Interviewer: The target is a nucleotidyltransferase domain-containing protein from unclassified Theionarchaea.

Target sequence: MDVLNEVTEQCRKALGKNLVSVVLFGSTARGLQDSRSDIDVLIVVEEEVDNNFFKDIWIDLLMNYGVKLDTIVMAKKDVVDNFNYFSPLFLSFALGITILFDEGFFEKEYFKFLGRLKEENIKYVEGGKVWDLQKISSEILQ

Starting minibinder: MSVIERLQEISDRLEARGSFRIDPDPKSGSYRITPRNPSPNGFLLLSDEELRELQSLFREFRRRYQ

The two are predicted to dock like this:
């Protein structure tokens, strides 16, 4: 069984209707992973859950697949805020993402974000360590 | 033309213009979005019509494979 399908299924099972999106980011999302890479996952929910909610699920995934997940969980409002403020993490999504599950919310916000990068005359250097974001990049690189 | 073929066709056009590439995977129900050459014109060289078509294709892909 594909480990990414299992991550998605465990999220759906645990969260039910509370699950909005499961999004890979980082090297795995761009197809650049090696065999030892952690899998970076953003989980979007309707309503926040406590930090212990996923503990047993992530342990099971490690035990069954030998894969460590680095997860971030946030509500829809936090996603919108991060895109609007160009947080360093969310700026990195301009390098590429893989959407494993989405009710449509994340895709919509992501394309709005990409449009704003264009409108703000934001530059990105391929393989780059530094984003040439006009007003916002100087604040991010502080 | 299937939703996969339509997504691939739109992806090829967008990538040729330096916008982004879309790689659907019907086996997992996932799709990868890779922006290319993020210059001022590179992220969204698509019309409102193309964006609506793309969003419609993503909805159909999610319905069928997700």

All structures and outcomes here are computed predictions, not measurements.

The first candidate is Q66K. The binder's terminal Q66 rests against target F101 and hydrogen-bonds to the backbone of target D102. Does lysine disrupt the association?

Designer: Yes, predicted association is severely disrupted, and the binder has no reliable placement. Lysine may be unable to reproduce the amide's hydrogen bonding. The starting design remains our reference.

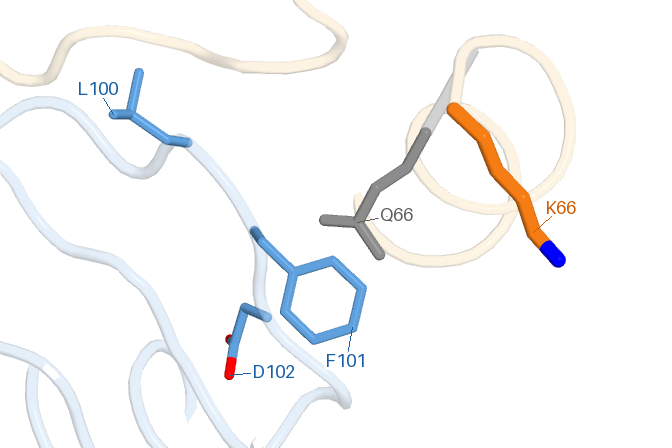
Q66K overlaid on the reference pose near target L100, F101 and D102, with the old side chain gray, the new one orange and target residues blue. Throughout, dashed lines are the polar contacts of just the one model drawn; the text counts only contacts that most of the models share.

Interviewer: S39D/P40A/L44M alters a binder loop. S39 has no steady partner, P40 touches target N121, and L44 touches target K118. Is it tolerated without loss of affinity?

Designer: Yes, with predicted affinity about unchanged. A40 loses its contact, M44 only grazes K118, and binder R32 stops nestling against target A29. These contacts seem to contribute little. The reference stays.

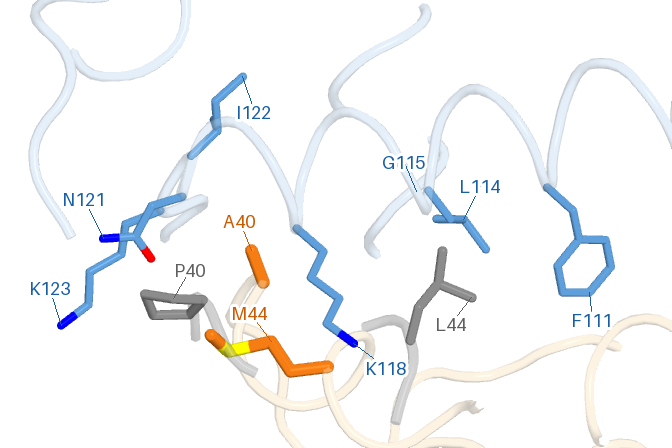
L44M and P40A near target F111, L114, K118 and N121.

Interviewer: L44I/F58V replaces that same leucine and F58, which lies in the binder's second helix against target E107 and F111. Is the binder likely to be stickier?

Designer: No, it is predicted to be far less sticky, with no trustworthy bound structure. Valine may be too short to reach F111, and it favors helices less, but L44I could contribute too.

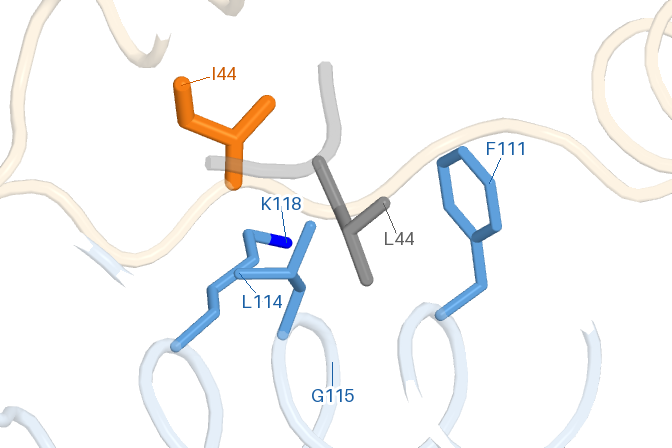
L44I overlaid on the reference pose near target F111, L114 and K118.

Interviewer: R32H/I33Y changes the binder's second strand. R32 hydrogen-bonds to target T98 and the A29 backbone. I33 pairs backbones with target I97 and touches Y110 and F111. Does the modelled complex tighten or loosen?

Designer: It loosens greatly, leaving the placement uncertain. Histidine may fall short of arginine's partners, or tyrosine may crowd the target's aromatic rings.

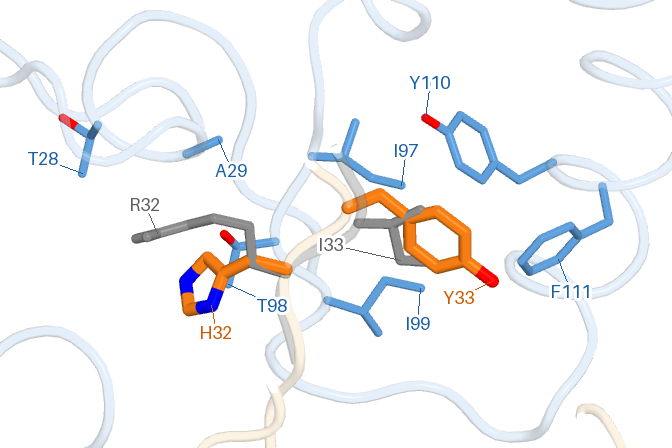
R32H/I33Y overlaid on the reference pose near target A29, I97, T98, Y110 and F111.

Interviewer: S30F/F58N replaces a second-strand serine touching target L100, plus the phenylalanine against target E107 and F111. Is binding improved, or does it regress?

Designer: The prediction is a large regression, without a dependable pose. Asparagine probably covers F111 poorly, and a ring at binder position 30 may be too bulky. Either could be responsible.

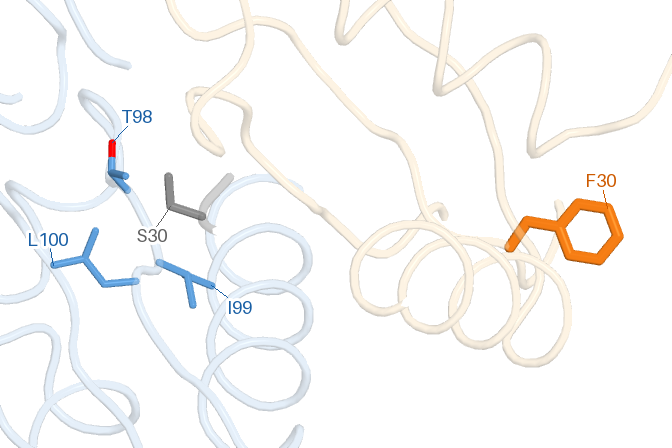
S30F overlaid on the reference pose near target T98, I99 and L100.

Interviewer: In F43M/Q66H, the binder gives up a loop ring touching target L114 and the glutamine at target F101 and D102. What do you predict for engagement?

Designer: Probably weaker engagement. The new contacts cannot be assigned with confidence. Flexible methionine may cover L114 less well, and histidine may misplace the terminal hydrogen bond.

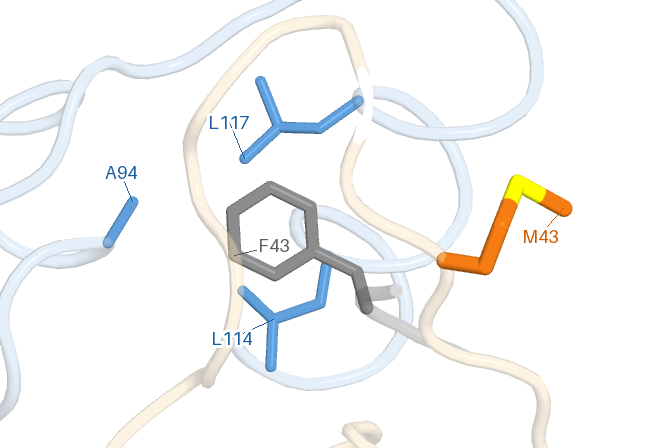
F43M overlaid on the reference pose near target A94, L114 and L117.

Interviewer: Next is S30A/Q55R/Q66M. S30 touches target L100, Q55 in the second helix brushes target E107, and Q66 bonds to the target's D102 backbone. Is association disrupted?

Designer: Yes, badly in the prediction, and no clear binding arrangement emerges. Methionine's side chain cannot donate a hydrogen bond, which makes Q66M a suspect, though the mutations are not separated here.

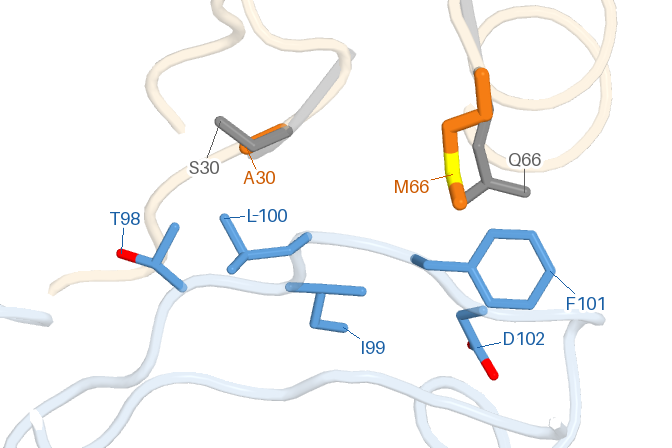
Q66M and S30A overlaid on the reference pose near target L100, F101 and D102.

Interviewer: I33L/F58N changes the strand isoleucine against target Y110 and F111, and the helix phenylalanine that also meets F111. Is that tolerated?

Designer: No, much of the predicted affinity is lost, and the docking is unresolved. F58N again accompanies a loss, suggesting that position needs a nonpolar side chain, although leucine's different branching at 33 may also matter.

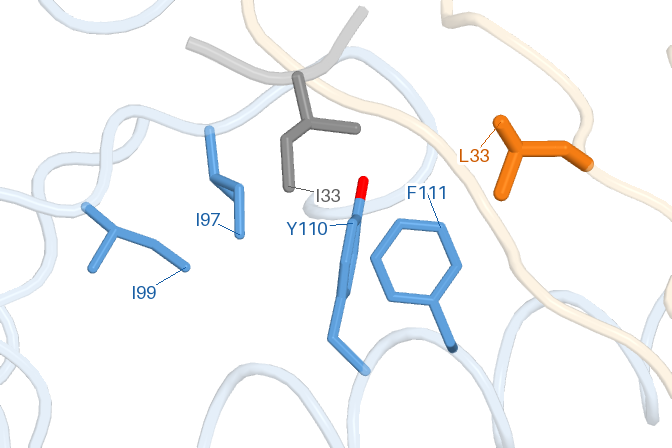
I33L overlaid on the reference pose near target I97, I99, Y110 and F111.

Interviewer: P38I replaces a binder loop proline that lies against target Y124. Is it likely to make the binder stickier?

Designer: Yes, far stickier by prediction. I38 contacts target S137 instead. Removing proline's backbone constraint may let the loop settle more favorably, since the contact swap alone hardly explains so large a gain. P38I becomes the reference.

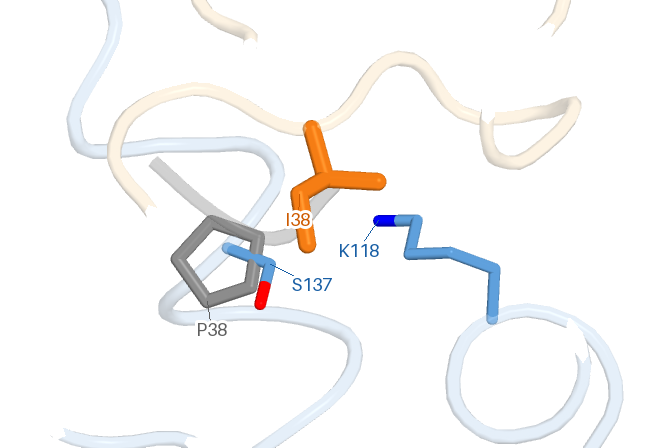
P38I near target K118 and S137, with the old binder overlaid on the new pose.

Interviewer: On that reference, P35M/F58K replaces the second-strand proline touching target A94 and L114, and the ring against target E107 and F111. Tighter or looser in the model?

Designer: Much looser, with no credible placement. Lysine could in principle pair with E107, but probably suits F111 poorly. Methionine may also fit badly where compact proline sits.

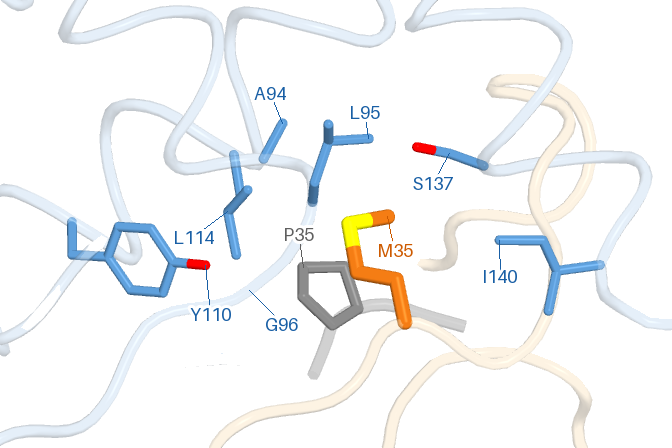
P35M overlaid on the reference pose near target A94, L95, Y110 and L114.

Interviewer: S28D/N37R/G42D puts charges into the binder's loops. S28 skims target N5, N37 has no steady partner, and G42 skims target K118. An improvement or a regression?

Designer: A large predicted regression, and the binder shifts position. D28 sits against N5, while R37 and D42 make no lasting contact. Losing glycine's flexibility might reshape the loop, but the contacts do not establish a cause.

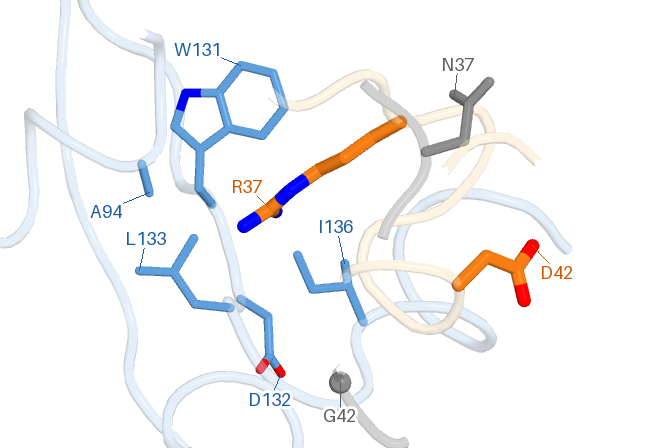
N37R and G42D with target A94, W131, D132, L133 and I136, the old binder overlaid on the new pose.

Interviewer: N37P/Q66F changes the unengaged loop asparagine and Q66, which in this reference touches target F101 and bonds to the backbone at target L100 and D102. What happens to engagement?

Designer: It is expected to be much weaker. P37 stays unengaged, and F66 lies against target R12 and F101 without those hydrogen bonds. Binder K27, I33 and Q55 gain contacts with target N5, I99 and G104 respectively, while binder F20 leaves target L114. The additions apparently cannot offset the missing amide or a stiffer loop.

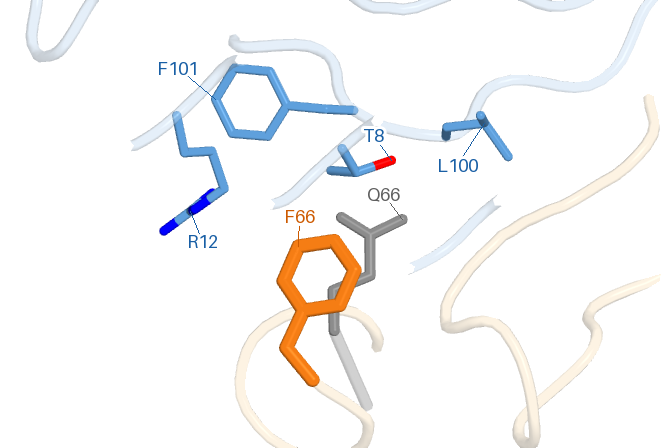
Q66F near target T8, R12, L100 and F101, with the old binder overlaid on the new pose.

Interviewer: N37Q/F43I/Q66V changes those same positions, plus the loop phenylalanine on target L114. Does it disrupt association?

Designer: Yes, modelled association weakens. Q37 finds no steady partner, I43 just reaches target K118, and V66 grazes target R12. The changes at binder I33, Q55 and F20 recur, and binder D25 approaches the like-charged target D2. Reduced cover on L114 and the missing terminal hydrogen bonds are plausible causes.

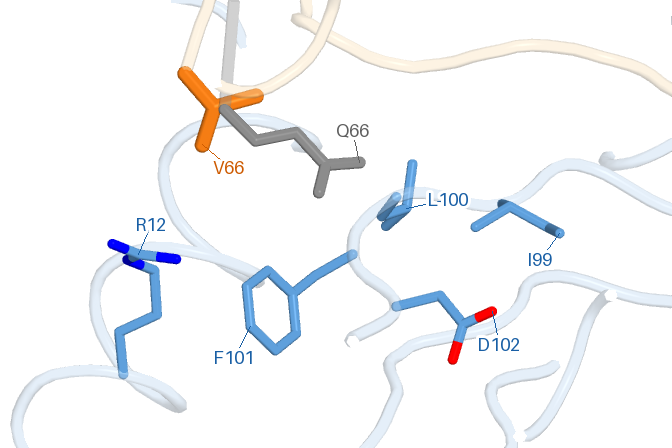
Q66V near target R12, L100, F101 and D102.

Interviewer: R17I/R32N/R36D removes binder arginines. R17 in the first helix and R36 in a loop lack steady contacts, while R32 bonds to target A29 and T98 and touches R30. Is affinity preserved?

Designer: No, predicted affinity falls sharply, and the bound geometry is uncertain. Asparagine, like histidine, may be too short at position 32. The loss of positive charge could also matter.

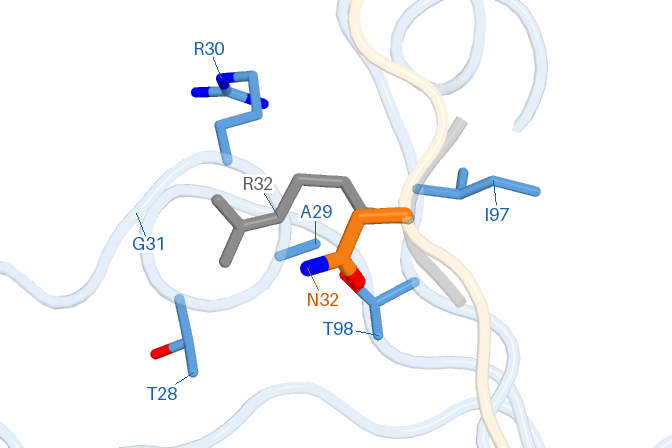
R32N overlaid on the reference pose near target A29, R30 and T98.

Interviewer: P24V/F58L changes a first-strand proline with no steady target contact, and the phenylalanine on target E107 and F111. Is this binder likely stickier?

Designer: Yes, it is predicted to be stickier and becomes the reference. L58 keeps both partners, and V24 stays off the target. Leucine is nonpolar, suits helices and reaches farther than valine, which may set it apart from the earlier replacements. V24 may also steady the strand, so neither mutation gets sole credit.

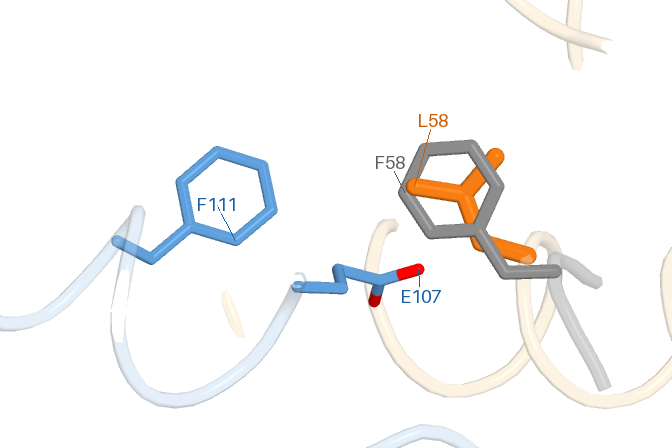
F58L beside target E107 and F111.

Interviewer: In I4V/F20V/S30A, first-helix I4 has no steady target contact, first-strand F20 touches target F111 and L114, and S30 touches target L100. Does the computed complex tighten or loosen?

Designer: It tightens, and all three mutations enter the reference. A30 keeps the L100 contact, while neither valine engages the target. Alanine may suit that leucine better than polar serine does, which suggests its earlier companions caused the loss with S30A/Q55R/Q66M. Still, with F20's contacts gone, the interface does not readily explain the gain.

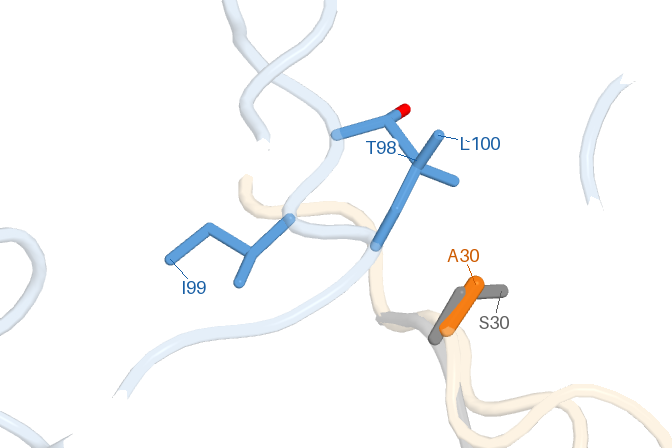
S30A beside target T98, I99 and L100.

Interviewer: L45P replaces a binder loop leucine with no steady target contact. Is that an improvement or a regression?

Designer: Neither, as predicted binding is about on par. P45 meets target K118, and binder L46 gains contact with target F111. The added contacts bring no evident benefit, so L45P is not kept.

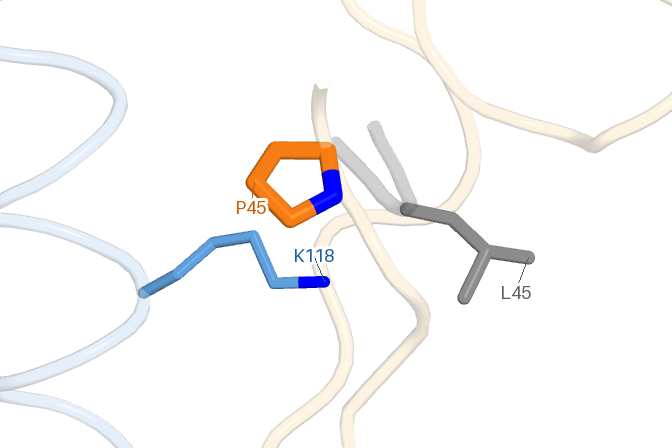
L45P beside target K118.

Interviewer: Which design comes out best overall?

Designer: The one carrying I4V/F20V/P24V/S30A/P38I/F58L. It is predicted to bind far better than the start, with a confidently modelled interface.

Its sequence: MSVVERLQEISDRLEARGSVRIDVDPKSGAYRITPRNISPNGFLLLSDEELRELQSLLREFRRRYQ

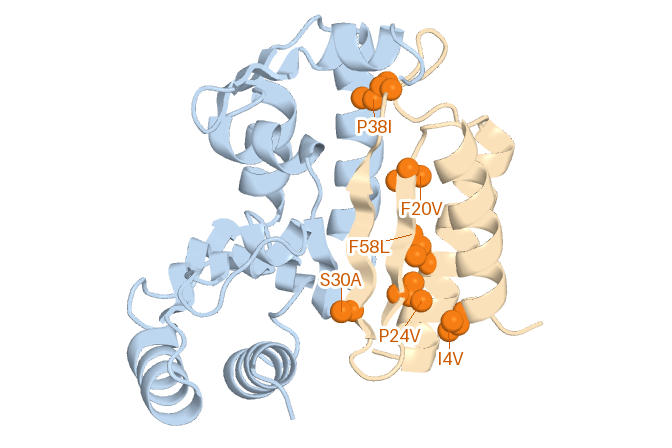
The final complex, with the target pale blue, the binder pale orange and side chains that differ from the start as orange spheres.

Interviewer: What does this target want from a binder?

Designer: The predictions favor a strand that pairs with the target's backbone, binder Y31 with target I99 and binder I33 with target I97. Along it, they favor a small residue at 30, arginine at 32, isoleucine at 33 and proline at 35, though that evidence comes from combined mutations.

They also favor nonpolar cover, with binder I33, L51, L54 and L58 on target F111, and binder P35, F43 and L44 on target L114. Leucine or phenylalanine serves at 58, whereas every candidate with valine, asparagine or lysine there fares much worse. Isoleucine is strongly preferred to proline at 38, perhaps for loop shape, since its contact with target S137 is not a steady feature of the final interface.

Polar contacts complete the modelled site. Target E107 takes a hydrogen bond from binder Y31 and a salt bridge from binder R62, while binder Q66 bonds to the target backbone at L100 and D102. Every candidate replacing Q66 loses ground, although only lysine is tried alone. The predictions favor keeping that amide and avoiding a charged, aromatic or purely hydrophobic substitute.